Researcher: How does a small protein cover exposed hydrocarbon side chains while accommodating the charged groups around them? That is the problem at this site on bacterial adenylyl-sulfate kinase.

The target sequence is: MGAVYWFTGLSGAGKTTLGESFFKELKKQGAHVIFLDGDAIRDILGNPWGHSIEDRKKYARSYGKLCQFFSNQGVDVVCATISMFHEIRHWNRNNIARYQEIYVKVPLDILKQRDSKGIYSKAREGEINQVMGMDLEFEEPLTPDCVIVNDGTRSIDDITHSLIESLG

The starting minibinder, of 79 residues, is: SSEEEELRYVAYQGLQGFYKRSPGPDAERIARLIREGKYEEAARILKRKVRRYSSLSARDLALLLKAFAKFEEEYRRRQ

A model of the two together, with the target as the first chain:
Amino acid sequence: MGAVYWFTGLSGAGKTTLGESFFKELKKQGAHVIFLDGDAIRDILGNPWGHSIEDRKKYARSYGKLCQFFSNQGVDVVCATISMFHEIRHWNRNNIARYQEIYVKVPLDILKQRDSKGIYSKAREGEINQVMGMDLEFEEPLTPDCVIVNDGTRSIDDITHSLIESLG
Amino acid sequence: SSEEEELRYVAYQGLQGFYKRSPGPDAERIARLIREGKYEEAARILKRKVRRYSSLSARDLALLLKAFAKFEEEYRRRQ
Repeated sequence: MGAVYWFTGLSGAGKTTLGESFFKELKKQGAHVIFLDGDAIRDILGNPWGHSIEDRKKYARSYGKLCQFFSNQGVDVVCATISMFHEIRHWNRNNIARYQEIYVKVPLDILKQRDSKGIYSKAREGEINQVMGMDLEFEEPLTPDCVIVNDGTRSIDDITHSLIESLG
Repeated sequence: SSEEEELRYVAYQGLQGFYKRSPGPDAERIARLIREGKYEEAARILKRKVRRYSSLSARDLALLLKAFAKFEEEYRRRQ
């Protein structure tokens, strides 16, 4: 069974950057591992759904099923996704034998100040809606296997090596 | 379950999206390669032509194409 490393967090929290760094390190160490980014997966799927709570749950269920599929074939998976729903994390933990849940946490106020993709300002100005942490509520992980506070005080490399030591 | 049916439908739509995003003569070639199970060849073409797949290796993209092709086949069979 392959290990699934589920990197979850709000938009702009750094989950994709950290997930990709972790993926590259696993690959450097010889793992057969795939990197699944939620935005990339949406594009590969042809963007079949929107961004409502129910639509986001459909995407999240699809990510969990893909992770399970690769894990059952002995392929390790690093998955970077928002997908902040209790029902999704519960399903993953109960249905993926080697599941590691990594919460990349940044206080919402800091995310809004960073606004690295302009998502939070666009949501405030009405250019977009259905943004987790603005007009959509999110369900913060209650029992993650690891919490990374990504407040800018540690380098990506330092965080990655710490994760490898604790999860690897 | 309904989650499995959703994933199968999503895989069907995703493969149709691959064909649409592969412009010109490559679209027909990619479609044939996928039907013939030549997923690594299809993945190499997709990686060269579509920048958004650059984060996946050709091998990983091939595994994903194989997963979607399997789910699409299962979806078609259940219709």

Modeller: Every structure and binding outcome here is computed, not measured. The starting binder meets the target through helix 1, helix 4 and a loop. Each variant is built on the incumbent, the best design so far, and compared with it.

Researcher: What does L63K do in helix 4?

Modeller: It ranks lower. Binder L63 rests against target F70, whereas the lysine variant has no reliable placement on the target. A charged group is probably costly to bury beside that ring, so L63 stays.

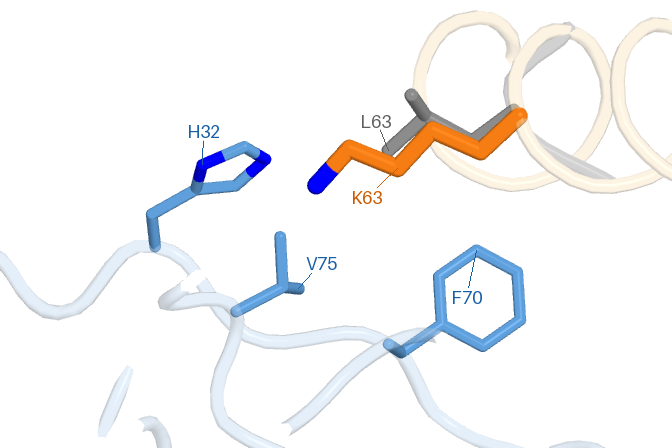
L63K is overlaid on the earlier pose, with the old side chain gray, the new one orange and target H32, F70 and V75 blue. Throughout, dashed lines are the polar contacts of just the one model drawn; a bond that most other predictions lack is treated as absent in the text.

Researcher: And the charge reversal E6K, in helix 1?

Modeller: Predicted affinity is about the same. Binder E6 touches target K58 and forms a salt bridge with target R61, while lysine finds no lasting partner. That bridge seems to contribute little, perhaps because water competes for both charges. The incumbent keeps E6.

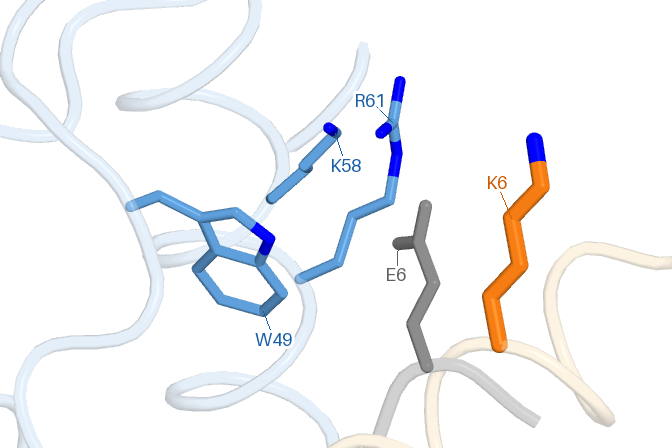
E6K is shown with target W49, K58 and R61.

Researcher: What about L7F+A11M+G17K+R21K, all in helix 1?

Modeller: This variant outperforms the start in silico and becomes the incumbent. Binder F7 keeps leucine's contacts with target S62 and K65 and also reaches L66. Binder M11 and K17 meet target L45 and P48 respectively, where the smaller originals had no stable contact, and binder K21 only grazes target G46. Fuller coverage of nonpolar surface may explain the gain, but no single mutation can be credited.

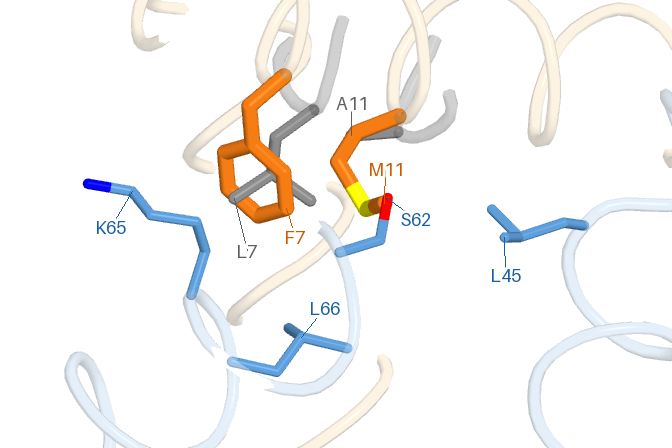
L7F and A11M appear with target L45, S62, K65 and L66.

Researcher: How does E4M+L64K fare?

Modeller: It ranks far lower and is dropped, with no dependable bound arrangement. In helix 1, methionine removes the charge that pairs binder E4 with target K65. In helix 4, lysine replaces a leucine nestled among target I34, L36, I44 and F70. Charge in that hydrophobic patch is a plausible cause, though the two effects are not separated.

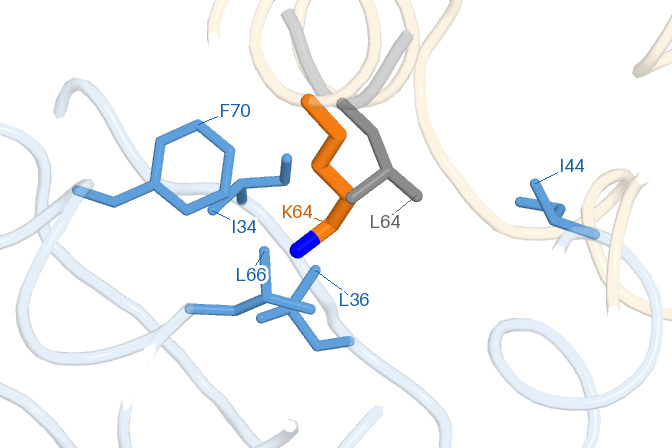
L64K is superimposed on the earlier pose beside target I34, L36, I44, L66 and F70.

Researcher: What happens with F7L+R52Q?

Modeller: Predicted affinity is lower. Binder position 7 exchanges target S62, K65 and L66 for R61 and W91. In the binder's loop, neutral Q52 still touches target D43 but loses arginine's salt bridge to it. Either change could matter, and new contacts from binder M11, L64 and F71 apparently do not compensate. F7 and R52 remain.

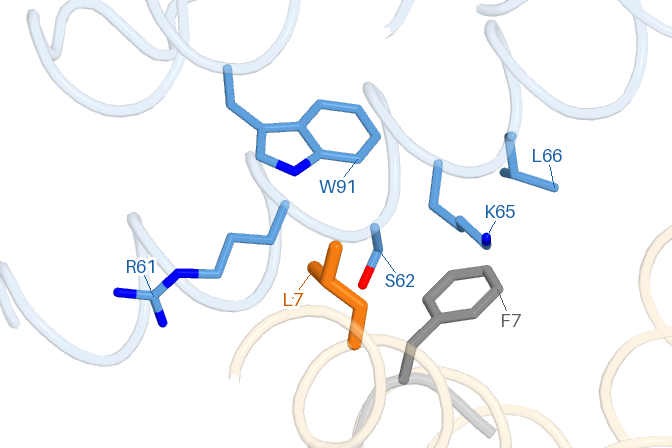
F7L is drawn with target R61, S62, K65, L66 and W91.

Researcher: And V10Y, in helix 1?

Modeller: It underperforms in silico, so valine is retained. Both side chains lie against target W49, and the contacts do not explain the difference.

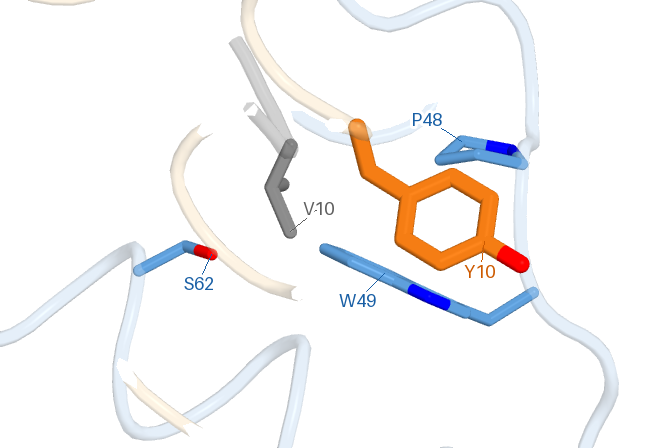
V10Y is shown beside target P48, W49 and S62.

Researcher: What does F18I+L56F do?

Modeller: The pair is predicted to improve binding, and both mutations carry forward. In the binder's loop, L56 only brushes target F35, whereas F56 settles against target I44. Binder position 18 stays at the fringe of that same isoleucine, and binder K17 gains contact with target G46. The new ring may cover the hydrophobic surface better, although its effect is not isolated.

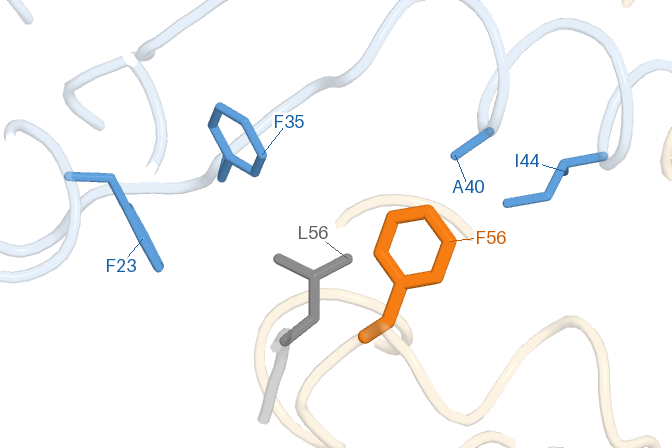
L56F appears with target F23, F35, A40 and I44.

Researcher: How about M11D+F56L+L64I+F71Y?

Modeller: Predicted affinity is far lower, and the incumbent stands. Its M11 touches target L66, its F56 target I44, its L64 target I34, I41 and F70, and its F71 target F69. The variant alters all these nonpolar contacts and cannot be placed with confidence. Aspartate beside a leucine is suspect, but so are the lost ring, altered branching and added hydroxyl.

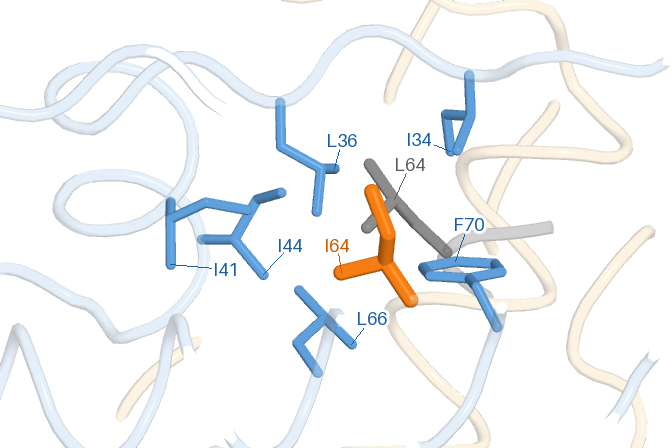
L64I is drawn among target I34, L36, I41, I44, L66 and F70.

Researcher: What about D60H, in helix 4?

Modeller: It ranks lower and is not kept. Histidine preserves aspartate's contact with target I34 and adds target F23, while binder K66 gains a hydrogen bond to target Q73. These additions leave the decline unexplained: more contacts need not mean higher predicted affinity.

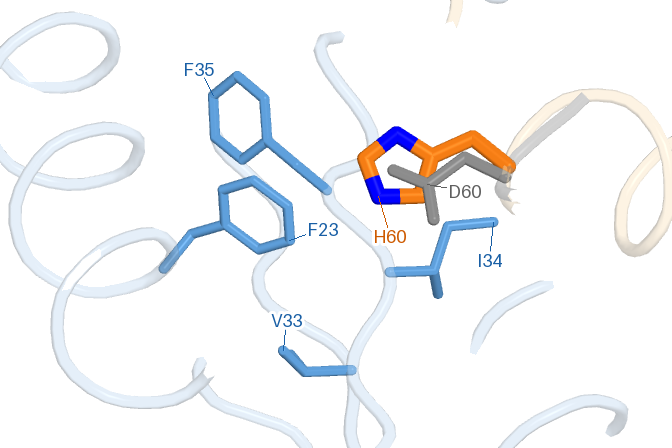
D60H is shown with target F23, V33, I34 and F35.

Researcher: And R52K+F56Q+R59M+L63F?

Modeller: That set is predicted to impair binding severely and is discarded. In the incumbent, R52 hydrogen-bonds to the backbone of target D43, F56 covers target I44, R59 skims the target around H32, and L63 fits against target I34, F70 and V75. No trustworthy complex emerges for the variant. Polar glutamine at 56 or crowding at 63 could be responsible, as could losing either arginine.

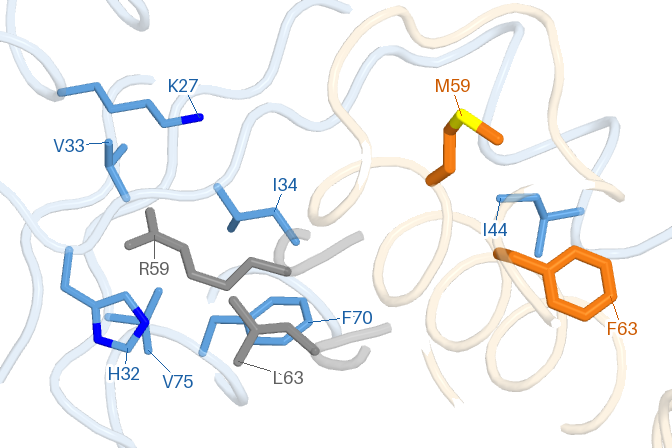
L63F and R59M are laid over the earlier pose near target H32, V33, I34, F70 and V75.

Researcher: What comes of E6H+Y53Q+L64I+F68A?

Modeller: It underperforms by a wide margin in silico, and its position on the target is uncertain. The mutations disturb binder E6's hydrogen bond to target W49 and salt bridge to target K58, and reshape binder position 64. They also remove the binder's Y53 ring from target I44 and its F68 ring from target I44 and L45. Lost hydrophobic cover is a reasonable guess at the cause. None is kept.

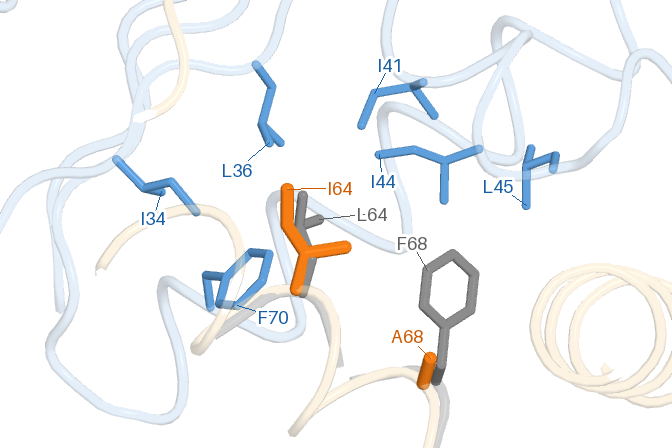
L64I and F68A appear with target I34, L36, I41, I44, L45 and F70.

Researcher: What does L64F do alone?

Modeller: It ranks far higher and becomes the incumbent. Leucine touches target I34, I41 and F70, while phenylalanine touches target L36, I44 and F70. The broad ring probably fills this hydrophobic patch better. Elsewhere, binder K66 gains contact with target F69 and a hydrogen bond to target Q73, and binder M11 leaves target L66. Binder E3 loses both its salt bridge to target R61 and a potentially repulsive approach to target E87. The gain belongs to this mutation, though part may come through those adjustments.

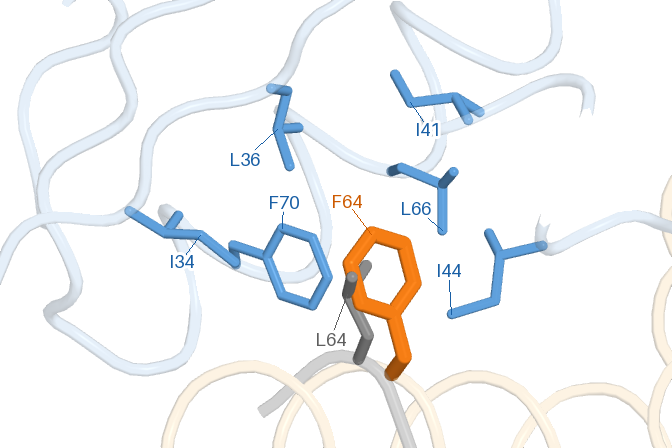
L64F is shown among target I34, L36, I41, I44, L66 and F70.

Researcher: How does D60H fare on this background?

Modeller: Predicted affinity is much lower, so D60 stays. Either residue touches target I34, and binder E3 regains its bridge to target R61. Again, the contacts offer no clear reason for the decline.

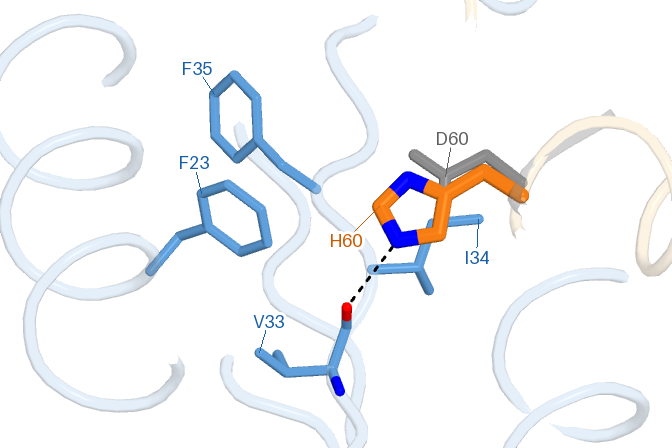
D60H is drawn beside target F23, V33, I34 and F35.

Researcher: And D60H+A67L?

Modeller: This also ranks far below the incumbent and is set aside. Binder H60 reaches target F23 and F35 as well as I34, and binder L67 touches target F69 as alanine does. Despite some gains elsewhere, binder K17 and R52 lose their hydrogen bonds to the backbone of target G46 and D43, and binder L63 leaves target V75. The added bulk may shift the binder, but histidine alone already brings a large drop, so leucine's share is unclear.

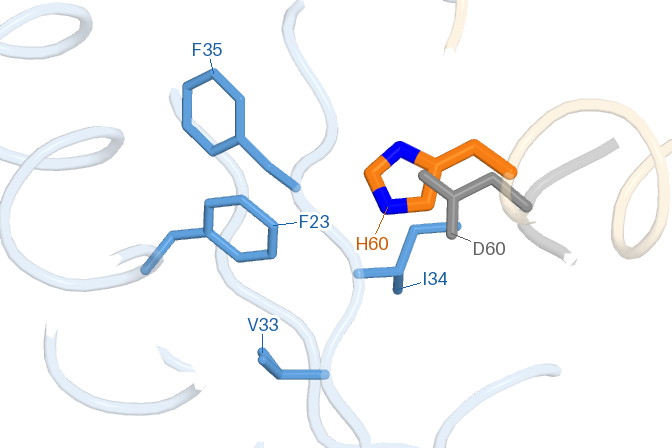
D60H appears with target F23, V33, I34 and F35.

Researcher: What about F7M+A67I+F68D+F71G?

Modeller: It underperforms heavily in silico, with no credible docking, and is not adopted. The binder loses the rings of F7 beside target S62, K65 and L66, of F68 beside target I44 and L45, and of F71 beside target F69, which binder A67 also touches. Stripping these rings while bringing charge toward nonpolar surface probably hurts, though no one mutation can be blamed.

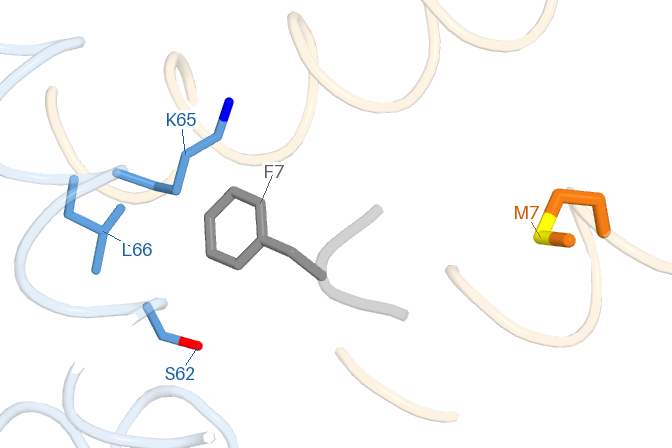
F7M is overlaid on the earlier pose with target S62, K65 and L66.

Researcher: What does Y53L do in the loop?

Modeller: It is predicted to impair binding greatly, so tyrosine stays. Binder Y53 only grazes target I44, and leucine makes no persistent contact. Binder K66 also leaves target F69, while binder E3 regains its bridge to target R61. Such modest changes hardly explain the drop; tyrosine might help shape the loop.

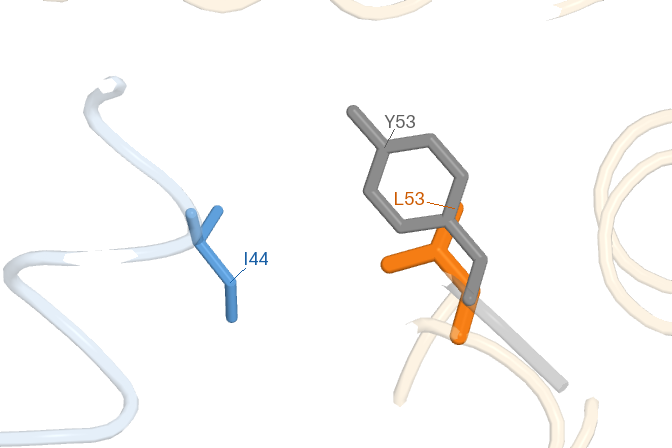
Y53L is shown with target I44.

Researcher: Which design is best overall?

Modeller: The incumbent carrying L7F+A11M+G17K+F18I+R21K+L56F+L64F. It ranks far higher than the start, and its interface is predicted with confidence.

Its sequence is: SSEEEEFRYVMYQGLQKIYKKSPGPDAERIARLIREGKYEEAARILKRKVRRYSSFSARDLALFLKAFAKFEEEYRRRQ

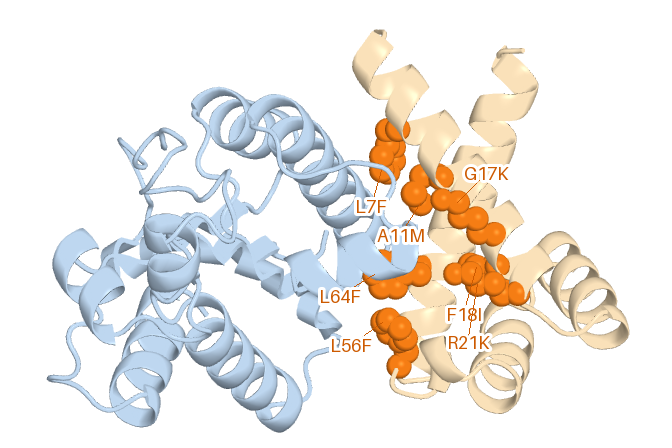
The whole complex shows the target in pale blue and the binder in pale orange, with side chains that differ from the start as orange spheres.

Researcher: So what does this target want from a binder?

Modeller: The predictions favor a well-fitted hydrophobic centre. The clearest evidence is for phenylalanine at binder position 64, against target L36, I44 and F70, with leucine at binder position 63 against target I34, F70 and V75. The favored design also sets its F7 against target S62, K65 and L66, its F56 and F68 over target I44, and its F71 against target F69, though support for those rings comes only from combined mutations.

Around that centre, binder R52 pairs with target D43, and binder K17 and K66 hydrogen-bond to target G46 and Q73, none with an isolated contribution. Binder position 6 tolerates a charge reversal, at least in the starting design.

The predictions also favor keeping the binder's V10 over tyrosine, Y53 over leucine and D60 over histidine, for reasons the contacts leave open. They disfavor lysine at 63, and combinations that put charge against the target's hydrophobic surface or strip away the rings covering it.